Client: The target is a PilZ domain-containing protein from Sphingomonas: MTDTRKSERIPLNCEVEFKRHGDARYRVDLLDFSPQGCCLSPPVRVEEGESISLRIPDMAAIHGRIAWVRDWKAGVEFDHPFHEAVFNLVVRRLEGPSGTS

My starting nanobody, numbered sequentially along the chain, is: QVQLQESGGGLVQAGGSLRLTCALSERTNIRRSLGWFRQPPGKEREFVASLNVETGETHYTDSVKGRFTISRDNAENTLYLQMNSLKTEDTAVYYCAALARSRGSPGRVEDYWGQGTQVTVSS

Modelled complex:
Amino acid sequence: MTDTRKSERIPLNCEVEFKRHGDARYRVDLLDFSPQGCCLSPPVRVEEGESISLRIPDMAAIHGRIAWVRDWKAGVEFDHPFHEAVFNLVVRRLEGPSGTS
Amino acid sequence: QVQLQESGGGLVQAGGSLRLTCALSERTNIRRSLGWFRQPPGKEREFVASLNVETGETHYTDSVKGRFTISRDNAENTLYLQMNSLKTEDTAVYYCAALARSRGSPGRVEDYWGQGTQVTVSS
Repeated sequence: MTDTRKSERIPLNCEVEFKRHGDARYRVDLLDFSPQGCCLSPPVRVEEGESISLRIPDMAAIHGRIAWVRDWKAGVEFDHPFHEAVFNLVVRRLEGPSGTS
Repeated sequence: QVQLQESGGGLVQAGGSLRLTCALSERTNIRRSLGWFRQPPGKEREFVASLNVETGETHYTDSVKGRFTISRDNAENTLYLQMNSLKTEDTAVYYCAALARSRGSPGRVEDYWGQGTQVTVSS
């Protein structure tokens, strides 16, 4: 499905923890990432509008809502989009120092 | 890349059982999960069940809990869906799916699908 989000999404190859309210935490792959949201493949059924949280290592939980669902993929819109400078730092942490940090 | 092929669908009376089978061509690129989805007539495909290949944990959509069981046989590289106490609402094309890393650099985690098998539950 083509999504019309305004910001460029960055393809990523990293793992995050996904949690629905009152449910267990699941490790999932983060498929892309932007200041406003992300795409992931949750291991359980999710519905549009459902509140969720993501946990990236060494960061506070990111809260958002399921914006769309397509097969095994879901789009998440963050409750509090990242400022661009913060987003760039987060992306560098996810990509850059994994071998050198 | 992994290829998936479902079998075991058919026509069954409400209250009956079916066992779906999914043959997988390989295991090495399976990232995390194997699963079953279904597409009821006139509706979008929906999640049914999943199995985490690292931990063995299973998850089910609420409408099938207690009636459906997902399992796998690593020796045969096969995923199963045992469907008991079938209801007319379970009528759908059933698809097996895998999350696997695509070819390329960097490879992305993508979902791979079988062609589907029809399950029809009559009243």

Consultant: All structures and effects here come from computation rather than experiment.

Client: The binder's Ser50 in CDR2 and Gly107 in CDR3 graze the target's Pro43 and Asn13, respectively. Does S50F with G107S favour binding or disfavour it?

Consultant: The prediction disfavours it, and no reliable pose emerges. Both replacements add bulk, perhaps where there is little room, but neither can be blamed separately.

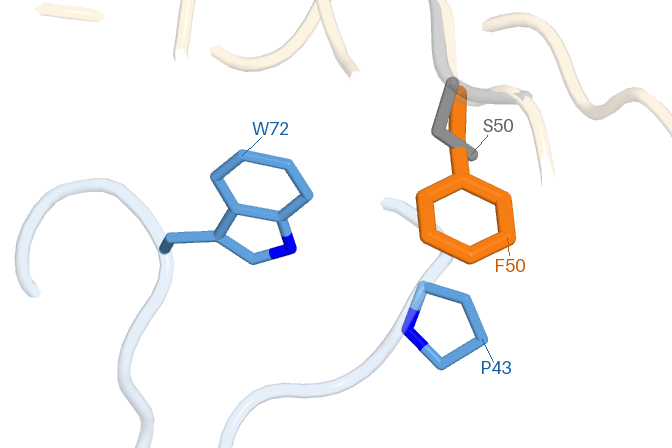
S50F beside target Pro43 and Trp72, with the old side chain gray, the new one orange and target residues blue. Only one of the repeated predictions is pictured each time, with dashes for its possible hydrogen bonds; the discussion ignores those that don't recur across predictions.

Client: Glu54 in CDR2 forms a salt bridge with target Arg27, and Val109 in CDR3 rests against target Asp29 and Leu31. Can I order E54Y with V109R without worrying about losing binding?

Consultant: No, predicted binding drops, and the placement is uncertain. Losing a charge pair and putting a charge against leucine could each contribute.

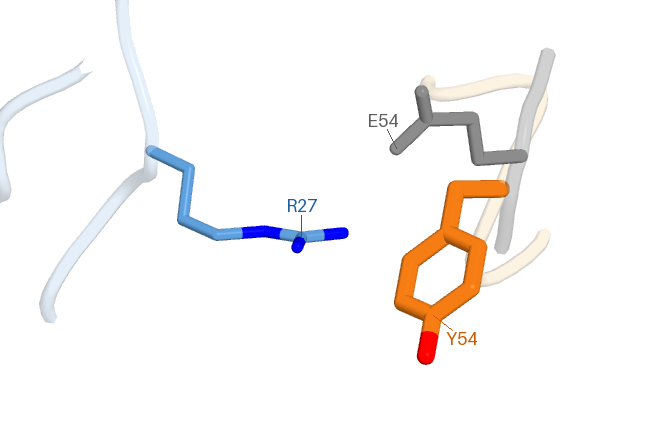
E54Y beside target Arg27.

Client: How's binding affected by R32K, L34M and V109L? In CDR1, Arg32 pairs with target Glu15 and Asp29 and hydrogen-bonds to target Arg27's backbone, near its positive charge. Leu34 brushes target Trp72, and Val109 meets target Asp29 and Leu31.

Consultant: It isn't, really, in the model, so the parent stays. Lys32 keeps only the Asp29 bridge, which binder Arg31 loses, while Met34 and Leu109 preserve their predecessors' contacts. Relief from repulsion with Arg27 may offset the losses.

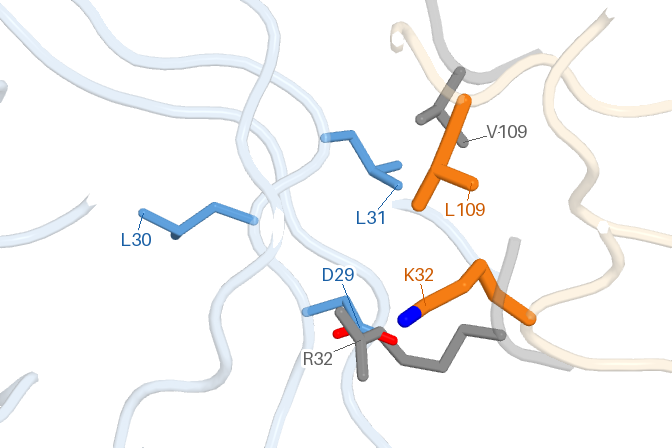
R32K and V109L near target Asp29 and Leu31.

Client: I'm deciding whether to order G35S, L99F and R108Y together. Gly35 in CDR1 skims target Trp72; in CDR3, Leu99 packs against that tryptophan and Arg108 skims target Leu31. Does this variant bind better or worse than the parent?

Consultant: Worse, by prediction, with no dependable pose. Two larger side chains near Trp72 might crowd it.

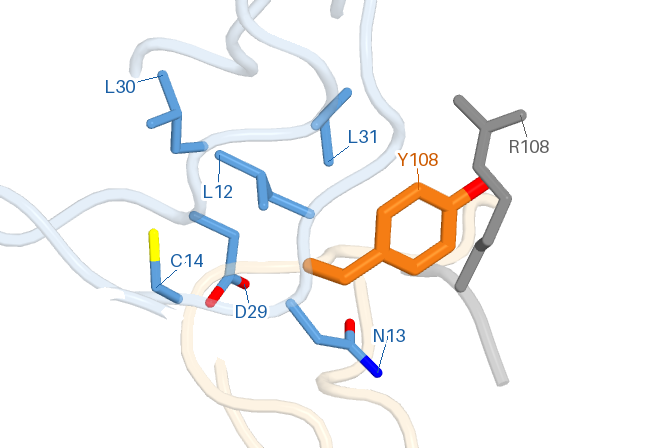
R108Y near target Asn13, Asp29 and Leu31.

Client: Assess whether G35S with P106L is likely to gain or lose affinity. Gly35 lies at the edge of target Trp72, and Pro106 in CDR3 has no lasting target contact.

Consultant: Likely to lose affinity, and the model cannot settle on a pose. Contacts don't explain it, though replacing glycine or proline can alter backbone shape.

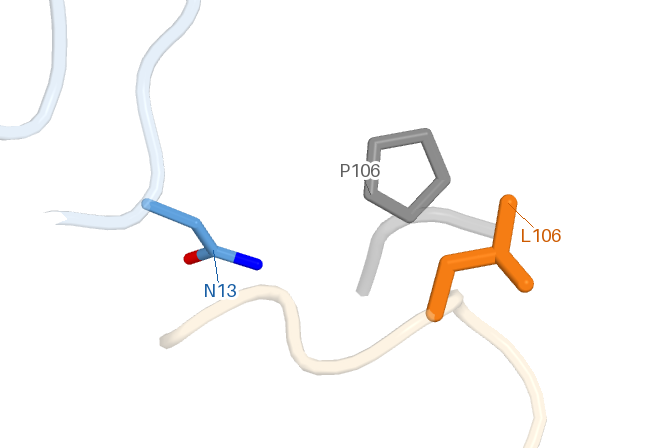
P106L near target Asn13.

Client: Does combining R32K, H59T and D111E favour binding or disfavour it? Arg32 engages target Glu15, Arg27 and Asp29, His59 in CDR2 leans on target Tyr26, and Asp111 in CDR3 on target Trp72 and Lys73.

Consultant: The prediction strongly favours it, and this becomes the parent. The pose shifts: Lys32 bridges Glu15 and Asp29, binder Arg31 loses its bridge, and Thr59 meets target Arg45. Glu111 pairs with Lys73 and hydrogen-bonds to Trp72's backbone, despite the target's acidic Asp71 nearby. Its longer reach plausibly helps, but the replacements share the credit.

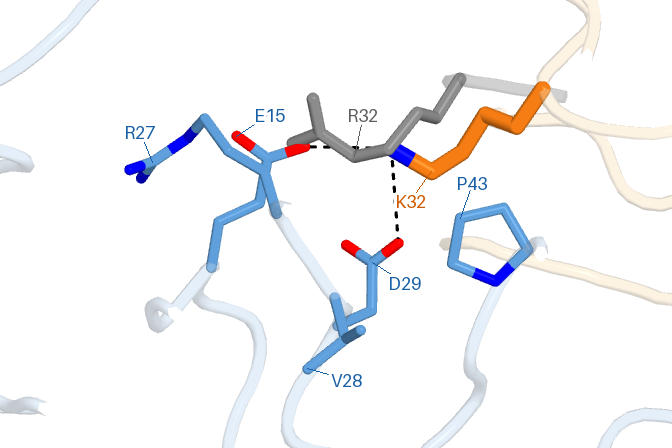
R32K near target Glu15, Arg27 and Asp29.

Client: Can I order K32H, S33M and G107Y without losing binding? Lys32 holds those two acids, Ser33 in CDR1 packs against and hydrogen-bonds to target Trp72, and Gly107's backbone now bonds to target Asn13.

Consultant: No, binding likely drops. His32 makes no stable contact, Met33 lies against target Ser41 and Trp72 without the hydrogen bond, and Tyr107 only grazes Asn13. Histidine, shorter and mostly neutral, is probably a poor partner for the acids.

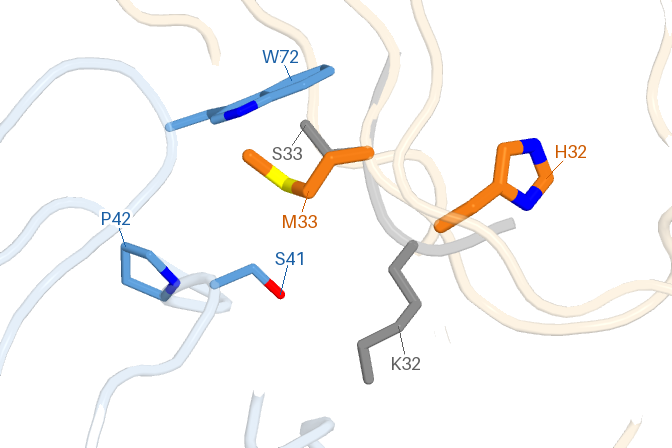
S33M and K32H, with target Ser41, Pro42 and Trp72.

Client: How's binding affected by S33A, G104Y and E111D? Ser33 bonds to target Trp72, Gly104 in CDR3 has no regular partner, and Glu111 holds target Trp72 and Lys73.

Consultant: Predicted binding hardly moves, so the parent stays. Ala33 packs against target Pro43 and Trp72, Tyr104 finds no partner, and Asp111 keeps the salt bridge but loses the backbone bond. Binder Asn52 and Leu99 gain contacts with target Val44 and Ser41, respectively, so gains and losses may cancel.

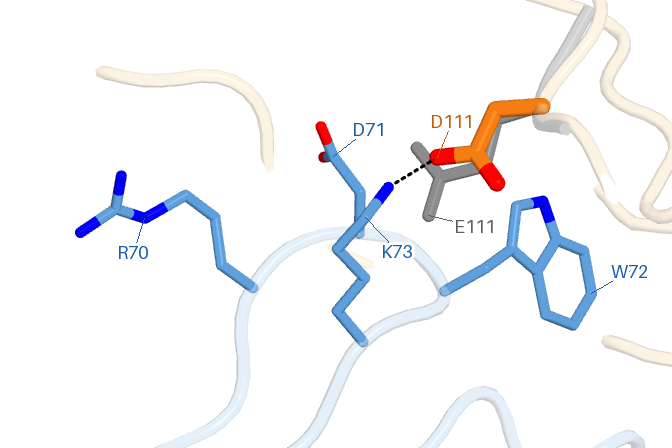
E111D near target Asp71, Trp72 and Lys73.

Client: Arg108 just brushes target Leu12 and Asn13, while Glu111 grips target Trp72 and Lys73. Does R108V with E111D bind better or worse than the parent?

Consultant: Much worse, the model says. Val108 has no persistent contact, and Asp111 scarcely reaches either partner. Aspartate kept its bridge in the previous variant, so its hold may depend on the surrounding residues.

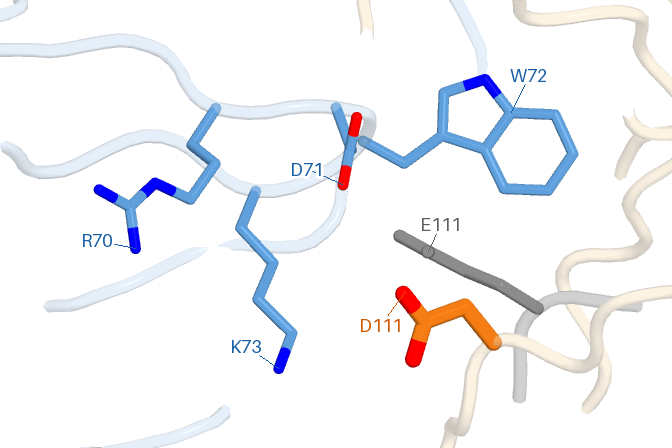
E111D with target Arg70, Asp71, Trp72 and Lys73.

Client: Assess whether S33A with A98S gains or loses affinity. Ser33 bonds to target Trp72, which Ala98 in CDR3 touches lightly.

Consultant: Likely to gain affinity, and both are carried forward. Ala33 packs against target Pro43 and Trp72, while Ser98 remains peripheral. Binder Asn52 gains a bond to Pro43's backbone and contact with target Val44, and Pro106's backbone bonds to target Asn13. A small nonpolar residue at 33 may seat the loops better, though its effect isn't isolated.

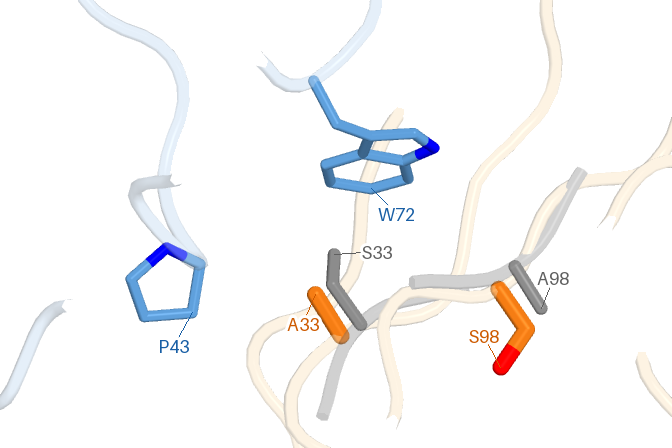
S33A and A98S near target Pro43 and Trp72.

Client: Gly107's backbone bonds to target Asn13, and Glu111 to target Trp72's backbone and Lys73. Does G107E with E111L favour binding or disfavour it?

Consultant: The prediction heavily disfavours it and offers no trustworthy pose. Leucine's side chain can make neither of Glu111's polar contacts, and losing glycine may strain the loop.

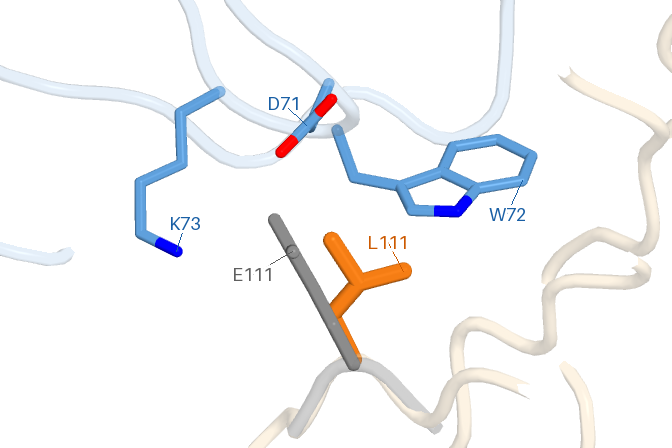
E111L near target Asp71, Trp72 and Lys73.

Client: Can I safely order S98Q, L99I and R101Y, all in CDR3? Ser98 grazes target Trp72, Leu99 lies against target Ser41, Pro43 and Trp72, and Arg101 pairs with target Asp29.

Consultant: No, binding likely drops sharply. The pose moves: Gln98 still grazes Trp72, Ile99 keeps only Trp72, and Tyr101 hardly meets Asp29. The hydrogen bonds from binder Pro106 and Glu111 also disappear. Lost charge pairing and altered branching at 99 are both plausible causes.

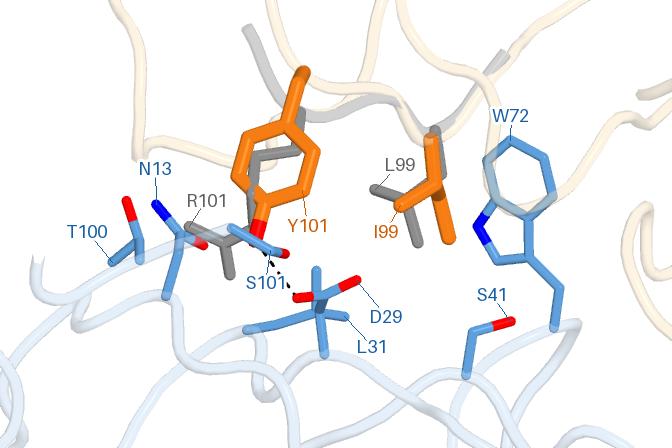
R101Y and L99I near target Asp29, Ser41 and Trp72.

Client: How's binding affected by G35Q with S98L? Both current residues only skim target Trp72.

Consultant: Very negatively, in the prediction, with no credible pose. Light contact need not mean spare room, and these larger residues may disturb the surface that receives Trp72.

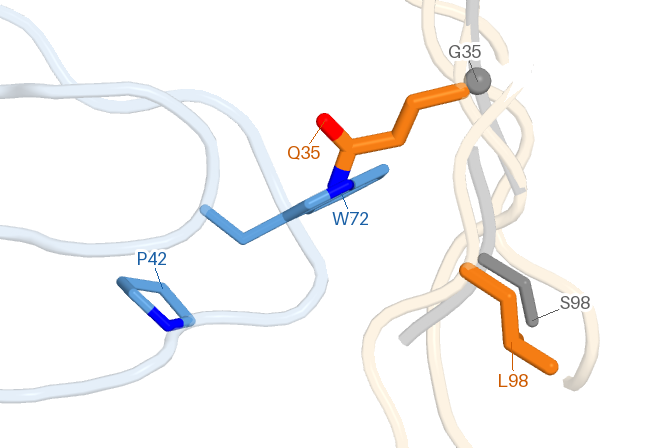
G35Q and S98L near target Pro42 and Trp72.

Client: In CDR2, Asn52 bonds to target Pro43's backbone and touches target Val44, while Thr59 rests on target Arg45. Does N52G with T59L bind better or worse than the parent?

Consultant: Far worse, as modelled. Leu59 keeps Arg45, but Gly52 only brushes Pro43. Binder Ser50, Glu57 and Pro106 lose their contacts with target Trp72, Tyr26 and Asn13, respectively. Removing the side chain at 52 probably leaves this edge unsupported.

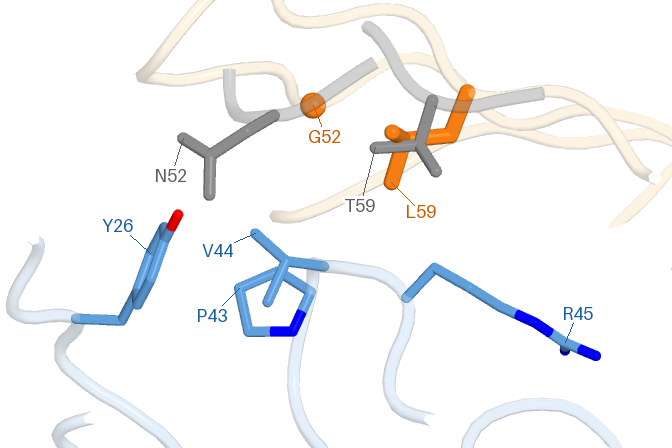
N52G and T59L near target Pro43, Val44 and Arg45.

Client: Assess whether N52H with T59H gains or loses affinity. Again, Asn52 meets target Pro43 and Val44, and Thr59 target Arg45.

Consultant: Likely to gain affinity, making this the parent. His52 packs against target Tyr26, Pro43 and Val44, and the restored His59 against Val44 and Arg45. The rings seem to cover this patch more fully, outweighing the loss of backbone bonds at binder positions 52 and 106.

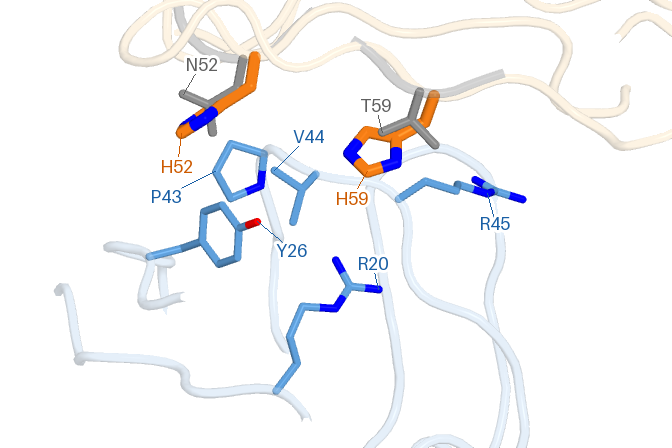
N52H and T59H near target Tyr26, Pro43, Val44 and Arg45.

Client: Does combining R101N, R108N and E111D favour binding or disfavour it? Arg101 engages target Asn13 and Asp29, Arg108 grazes Asn13, and Glu111 holds target Trp72 and Lys73.

Consultant: The model strongly disfavours it and leaves the pose unresolved. Removing the charge at 101 and shortening 111 may loosen both sides of CDR3 at once.

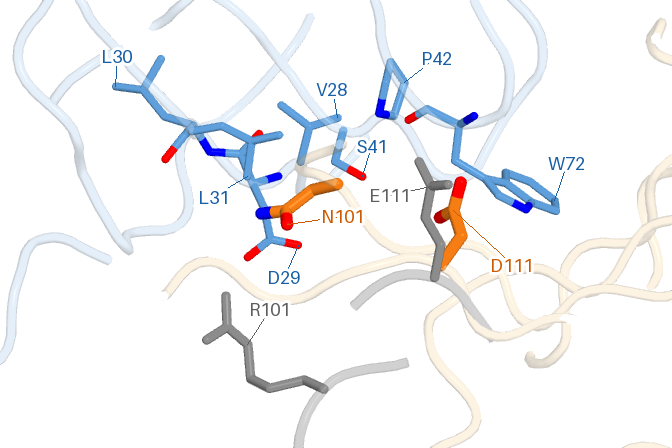
R101N and E111D near target Asp29 and Trp72.

Client: Can I order K32Y, S98L and R101Q without losing binding? Lys32 bridges target Glu15 and Asp29, Ser98 brushes target Trp72, and Arg101 holds target Asn13 and Asp29.

Consultant: No, binding likely drops. Tyr32 merely grazes target Pro43, Leu98 stays peripheral, Gln101 has no consistent contact, and binder Gly107 loses its bond to Asn13. Taking both positive charges away from the acidic patch is the likeliest explanation.

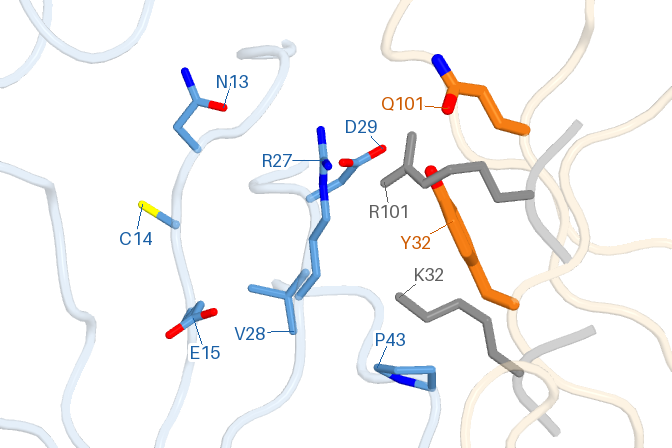
K32Y and R101Q near target Asn13, Glu15 and Asp29.

Client: Which design is best overall, and what does this target want?

Consultant: The best carries R32K, S33A, N52H, A98S and D111E. It has a confidently modelled interface and is predicted to bind far better than the start: QVQLQESGGGLVQAGGSLRLTCALSERTNIRKALGWFRQPPGKEREFVASLHVETGETHYTDSVKGRFTISRDNAENTLYLQMNSLKTEDTAVYYCASLARSRGSPGRVEEYWGQGTQVTVSS

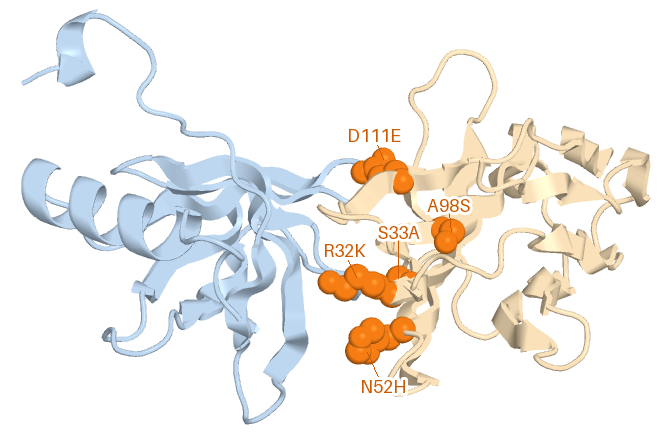
The final complex, with the target pale blue, the binder pale orange and side chains that differ from the start as orange spheres.

Consultant: The predictions favour a close fit around target Trp72, built from the binder's small Ala33, Ser50 and Ala97 and its larger nonpolar Phe37, Leu99 and Trp113. They favour positive side chains at 32 and 101 facing target Glu15 and Asp29, glutamate at 111 reaching target Lys73, and histidines at 52 and 59 covering target Tyr26 and Pro43 through Arg45. In the framework, binder Glu44 and Arg45 complement target Arg70 and Asp71.

They argue against neutralising 32, 101 or 111, stripping the side chain from 52, enlarging 98 beyond serine, or replacing Gly35 or Gly107. Every variant combines replacements, so these preferences remain inferences.